# Side-chain changes in a minibinder against an archaeal ADP-ribose pyrophosphatase

The site on this ADP-ribose pyrophosphatase from Euryarchaeota posed a mixed chemical problem. A binder had to accommodate a cluster of glutamates, the aromatic rings on a helix and the backbone of a neighbouring strand, all with one surface.

Target sequence: MEICSAGRLTVEKTEITLPDGKKKERVVVHPGGAVAILPVEGDDCYLIRQYRFAIDDYILEAPAGTIDEGEEPHETAYRELIEETGMRAETFVPKGWIYSSPGYTDERIWLYLARGLSPCSDYCMDDDEVIEVVRVPVADLAAMIADERIVDAKTICLICRCLQ

Starting binder, 88 residues: MSPRRRANRALAIRQLEEAIAILRELRGEGENFDKVRRGNVLARPVRGRLIVSVEYIDLDGDETILPTEGTLAEAIAATERRLAEVKQ

Folding the sequences together gives this model.
Amino acid sequence: MEICSAGRLTVEKTEITLPDGKKKERVVVHPGGAVAILPVEGDDCYLIRQYRFAIDDYILEAPAGTIDEGEEPHETAYRELIEETGMRAETFVPKGWIYSSPGYTDERIWLYLARGLSPCSDYCMDDDEVIEVVRVPVADLAAMIADERIVDAKTICLICRCLQ
Amino acid sequence: MSPRRRANRALAIRQLEEAIAILRELRGEGENFDKVRRGNVLARPVRGRLIVSVEYIDLDGDETILPTEGTLAEAIAATERRLAEVKQ
Repeated sequence: MEICSAGRLTVEKTEITLPDGKKKERVVVHPGGAVAILPVEGDDCYLIRQYRFAIDDYILEAPAGTIDEGEEPHETAYRELIEETGMRAETFVPKGWIYSSPGYTDERIWLYLARGLSPCSDYCMDDDEVIEVVRVPVADLAAMIADERIVDAKTICLICRCLQ
Repeated sequence: MSPRRRANRALAIRQLEEAIAILRELRGEGENFDKVRRGNVLARPVRGRLIVSVEYIDLDGDETILPTEGTLAEAIAATERRLAEVKQ
């Protein structure tokens, strides 16, 4: 039973039957699927600094976005990388998917390693810069995760899957 | 080159050649289509251009997606360049 919707996000309250046979009400958020991309060039990767209204702060994240209707996840990865960084990539290597928070949402996030980066001339020439792109040495990532300069879960998982 | 990489190279060559053949068939049929998936090729028109994805297994055994944006002729050219790189 849907109790709220805004854009792609819906909130459902439903009665579920637990494995032991008991019935309980649970709320589930259905945000649709998403992708996250780790763009790598040589010894560097590229993250973004993004404002998150839910925490009222900027955090360092991998480029990411929601899957549009009719898109396969890799199509979303190609589009979102350009939209958020102004770069295109020659290759994308799928690195599987994760649940973001299965305690309250069914969201899946597909993960990609992107290589062969180049500027998208239309994006770089025509738009005011709205998103801060941050060049990070790959060698620094472990320390940044350990000392909580990177706290975004999908970004940490992506780094783990792409940079073993 | 290790035996595993040699086997992967042979597979990548076959997959890239298959993609080129598919792209040439699509080009012969005309570029006036909706989303098409045929073998290891996905082609989707977006505002007068095509986004084309070619899938193959690289020398390391990783699934790899080679996207291009433009025309089928440009997708063929990009795939032929990757094939040449793999053959070296």

In the starting design, binder K35, R37 and R44 formed salt bridges to target E72 or E75. Binder strand 3 faced target H74 and Y78 on the helix, and strand 4 paired with the backbone of target F92.

All structures and binding outcomes here were computed, and none was tested by experiment. Each candidate was made from, and compared with, the template, meaning the best design up to that point. Changes always refer to binder residues.

## 1. R37P and R44A

When the binder was changed by R37P and R44A, it was predicted to bind less strongly. On strand 1, proline gave up the salt bridge from R37 to target E72. On strand 2, R44 had hydrogen-bonded to the backbone of target G70 and paired with E75, whereas alanine only grazed E75.

New contacts, including a salt bridge from binder R47 to target D68, did not compensate. Removing positive charge beside the glutamates was a plausible cost, as was placing proline in a strand, but the effects could not be separated. Neither change was kept.

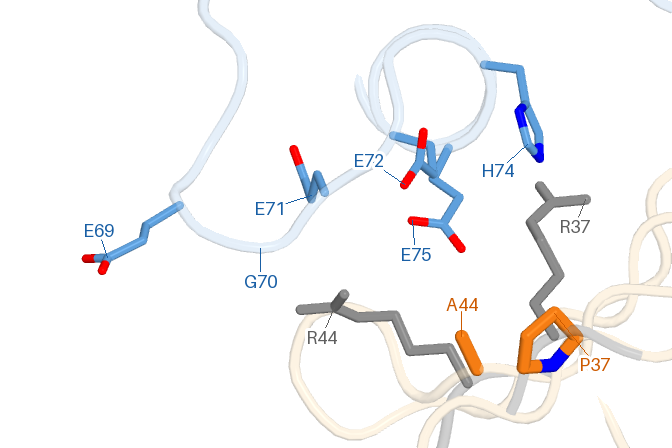
R37P and R44A near target G70, E72 and E75, with old side chains in gray, new ones in orange and target residues in blue. Dashes in these pictures mark polar contacts in a single prediction; the text counts only contacts that most of the models share.

## 2. R37H and R44K

The R37H, R44K variant lost predicted affinity. Lysine reproduced the interactions of R44 with target G70 and E75, but histidine made no lasting contact in place of the salt bridge to target E72. This pointed to position 37, where histidine is shorter than arginine and mostly uncharged, although neither change was tested alone. The template was unchanged.

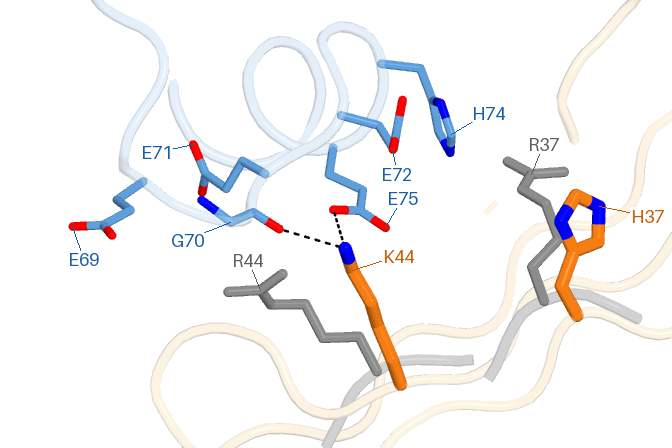
R37H and R44K beside target G70, E72 and E75.

## 3. I51W and S53Y

With I51W and S53Y, modelled binding improved over the template. Both positions lay on strand 3, facing the target helix. I51 had touched only target Y78, and tryptophan also reached R79. Tyrosine gave up the hydrogen bond from S53 to target H74 but lay against H74, E75 and Y78.

Broader coverage of the helix probably outweighed the loss of that bond and of the salt bridge between binder R82 and target E90. Both changes entered the template.

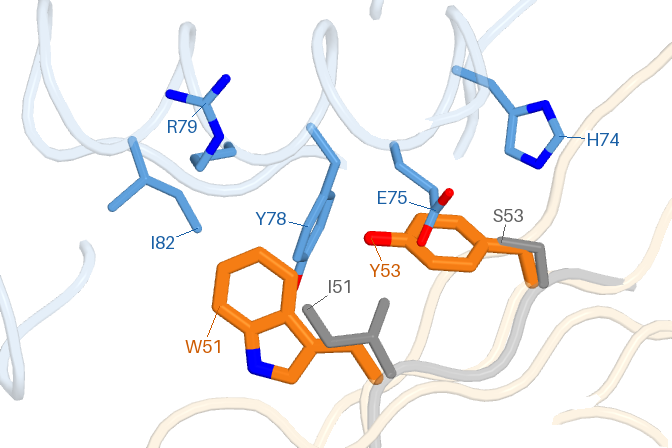
I51W and S53Y against target H74, E75, Y78 and R79.

## 4. P67I

Once given P67I, the binder was expected to bind more strongly. On strand 4, isoleucine retained proline's packing against target Y78 and F92 and added a backbone hydrogen bond with target E90. Proline has no amide hydrogen to donate, so its replacement probably allowed the pairing between strands to extend.

The salt bridge from binder R82 to target E90 also returned, and binder W51 reached target I82. P67I was carried forward.

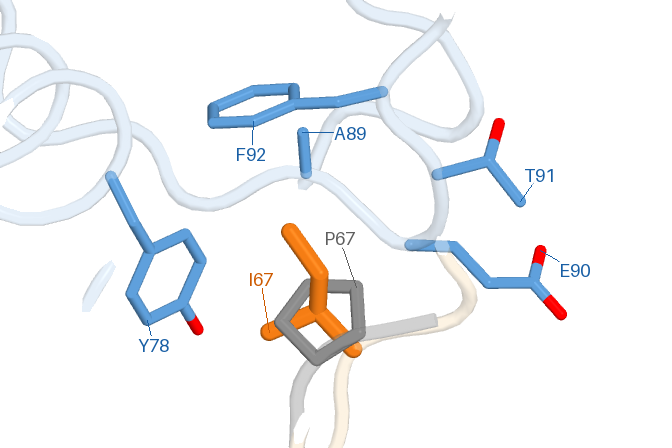
P67I alongside target Y78, E90 and F92.

## 5. W51F

The W51F variant suffered a large loss of predicted affinity. Tryptophan had spanned target Y78, R79 and I82, while the smaller ring met only Y78. Binder L42 also lost contact with target H74, and binder E63 with target P94. The interface was less extensively packed, but the contacts alone did not explain the size of the drop. The template kept W51.

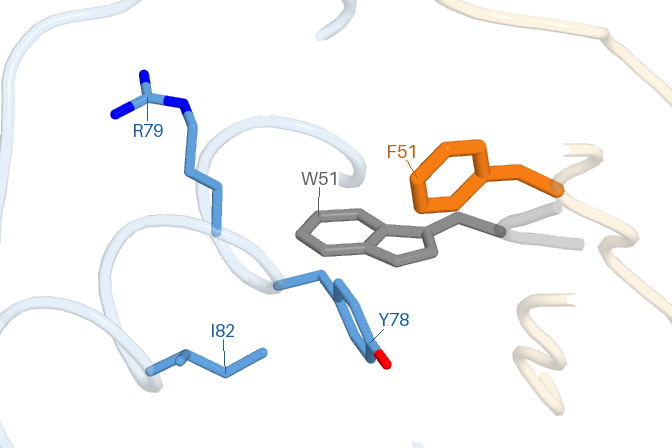
W51F facing target Y78, R79 and I82.

## 6. W51I and E63P

With W51I and E63P, computed binding improved over the template. The restored isoleucine touched only target Y78, just as phenylalanine had. Contact with target R79 and I82 was therefore dispensable here, and the shape of a β-branched side chain may have suited this strand position better than a phenyl ring.

On strand 4, proline rested against target P94 as E63 had, possibly stiffening the backbone while removing a charge beside a nonpolar ring. Binder R44 and I67 gained packing against target E75 and E90, respectively. Neither change could be credited alone, and both were adopted.

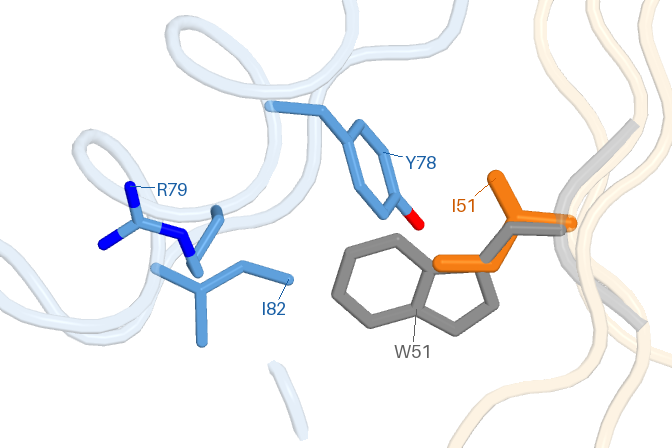
W51I next to target Y78, R79 and I82.

## 7. D58N

After D58N, the binder was predicted to bind about as strongly as before. Neither aspartate nor asparagine at this strand 3 position made a persistent contact with the target, which suggested that the charge mattered little to the interface. The change was not retained.

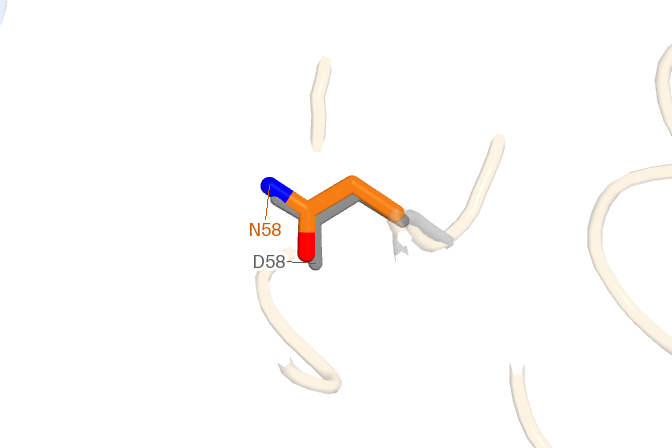
D58N, with no target residue close enough to be drawn.

## 8. I65F

The I65F variant lost predicted affinity by a wide margin. On strand 4, I65 had fitted against target H74, F92 and P94 while forming a backbone hydrogen bond with F92. Phenylalanine preserved that bond and the contacts with H74 and P94, but no longer packed against F92.

Binder I67 also lost its packing against target E90. A flat, rigid ring probably fitted poorly where the compact aliphatic side chain had sat. I65 stayed in the template.

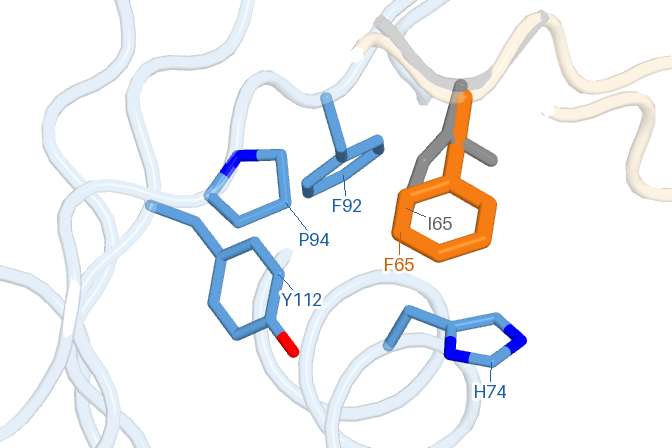
I65F among target H74, F92, P94 and Y112.

## 9. K35R and R37M

With K35R and R37M, modelled binding held steady. In the binder loop, R35 maintained lysine's salt bridges to target E72 and E75 but lost the hydrogen bond to the G70 backbone, as did binder R44. Methionine replaced the salt bridge from R37 to target E72 with a packing contact.

A charge at position 37 was thus not essential in this setting. Unlike proline and histidine, methionine stayed in touch with target E72, which may explain the tolerance, although R35 could also have compensated. The template remained as it was.

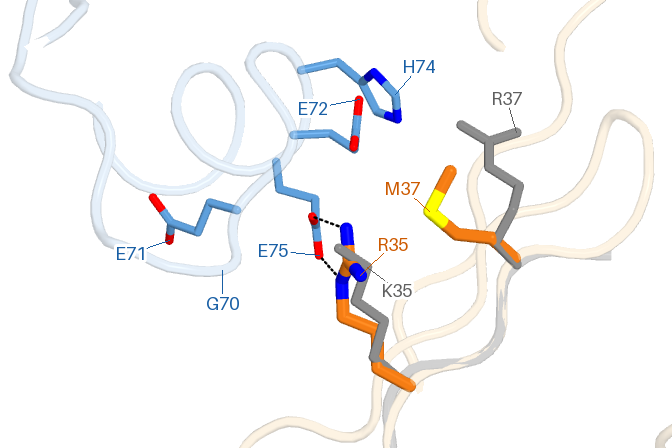
K35R and R37M near target G70, E72 and E75.

## 10. E29Q

When changed by E29Q, the binder was expected to bind roughly as strongly as the template. This helix 1 position had no stable contact with the target as either acid or amide, so no direct interaction was gained or lost. E29 was retained.

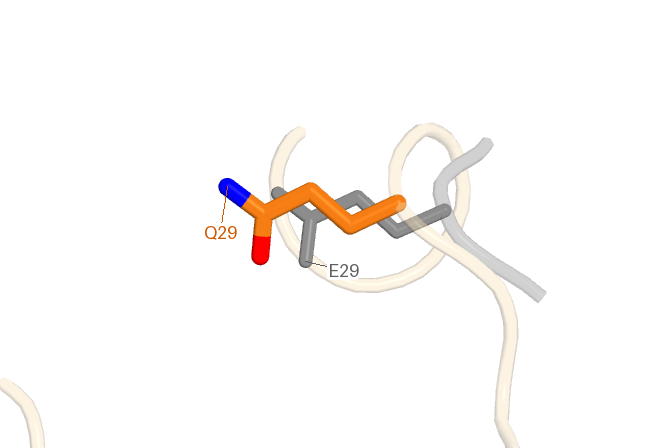
E29Q, with no target residue within drawing distance.

## 11. R44N and P45R

The R44N, P45R variant kept its predicted affinity. On strand 2, R44 had hydrogen-bonded to target G70 and had met E75 through both packing and a salt bridge. Asparagine offered only a hydrogen bond to E75, and neither proline nor arginine at position 45 engaged the target.

A neutral polar contact appeared sufficient here, though R45 preserved the binder's net charge and may have helped indirectly. Neither change was carried forward.

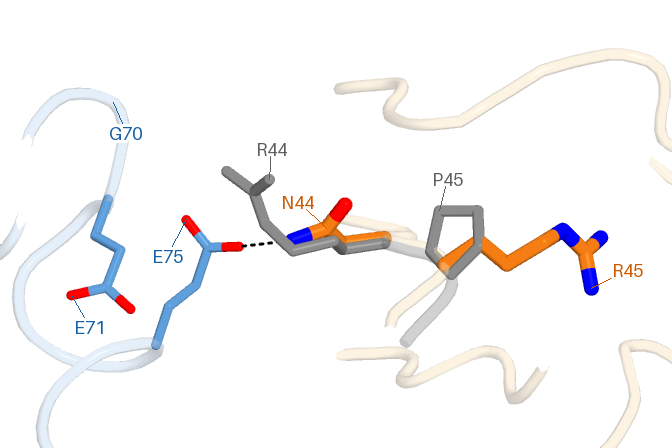
R44N and P45R beside target G70, E71 and E75.

## 12. A73S

With A73S, computed binding stayed level with the template. Alanine on helix 2 had made no regular contact with the target, and serine's added hydroxyl found no partner there. The change was set aside.

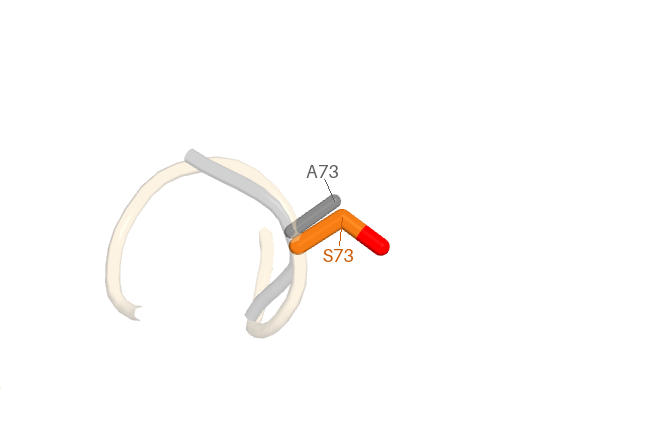
A73S, with no target residue near enough to appear.

## 13. R49H and I65W

Given R49H and I65W, the binder was predicted to bind far less strongly. On strand 3, histidine removed the close approach of R49 to the like-charged target R88 and made no contact of its own. Tryptophan at position 65 kept the contacts with target H74 and P94 and the backbone bond to F92, but lost the packing against F92.

Binder I67 again ceased to pack against target E90. The resemblance to I65F made the bulky ring the likelier cause, although R49H was not tested separately. Both changes were discarded.

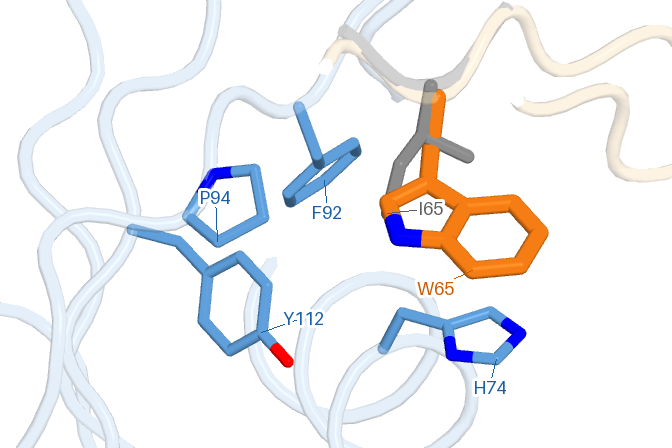
I65W among target H74, F92, P94 and Y112.

## 14. R9Q

The R9Q variant retained about the same modelled affinity. Neither side chain at this helix 1 position engaged the target, so the lost positive charge had apparently contributed little. The template kept R9.

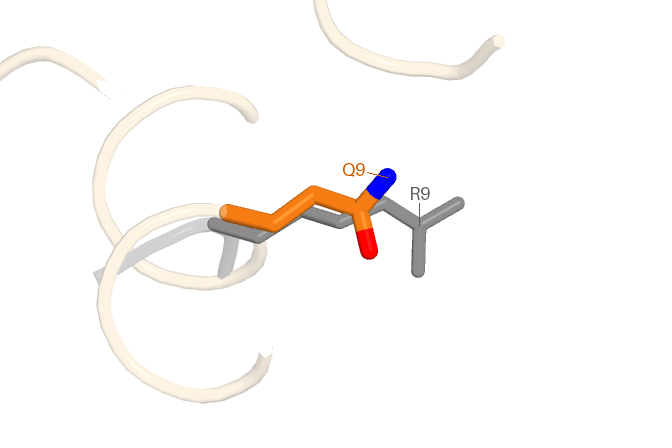
R9Q, with no target residue close enough to be shown.

## 15. R49N

With R49N, predicted binding held steady against the template. Asparagine took a positive charge on strand 3 away from target R88 and formed no replacement contact. Any repulsion between the arginines was probably weak, perhaps because of solvent screening. The change was not adopted.

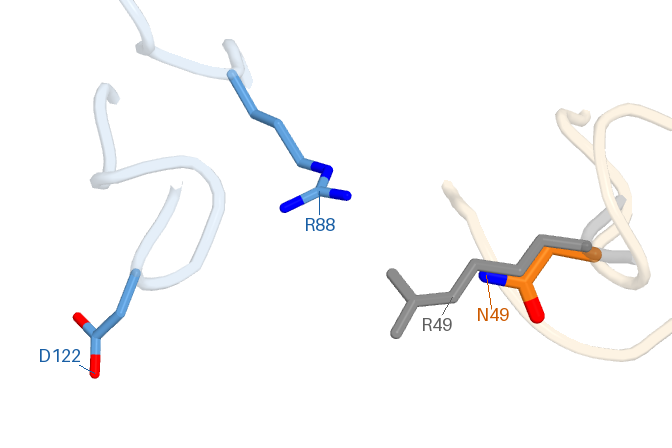
R49N near target R88 and D122.

## Final design

Candidate 6 was the best design overall. It differed from the start by S53Y, E63P and P67I, since position 51 had returned to isoleucine. Its predicted binding was far better than that of the starting design, and its interface was modelled with confidence.

Final sequence: MSPRRRANRALAIRQLEEAIAILRELRGEGENFDKVRRGNVLARPVRGRLIVYVEYIDLDGDPTILITEGTLAEAIAATERRLAEVKQ

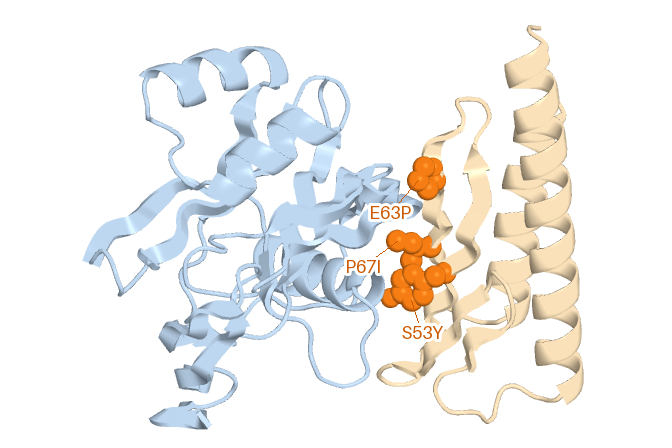
The final complex, with the target in pale blue, the binder in pale orange and side chains that differ from the start as orange spheres.

## What the target wants from a binder

The predictions favored a binder strand paired with the target's strand and lined with compact hydrophobic side chains. Binder I65 and I67 formed backbone hydrogen bonds with target F92 and E90, respectively, and both packed against F92. Over the target helix, the preferred combination was binder Y53, covering target H74, E75 and Y78, with binder I51 against Y78. Binder P63 sat against target P94. The support for Y53, I51 and P63 came from paired changes.

At target E72 and E75, the predictions favored keeping partners at binder positions 35, 37 and 44. Basic residues served, and methionine at 37 or asparagine at 44 was tolerated alongside a new arginine nearby.

The changes to avoid were aromatic residues at binder position 65, phenylalanine at 51, proline at 67 and combinations that left position 37 without a contact. Changes away from the interface, and removal of the like charge at position 49, brought no predicted benefit.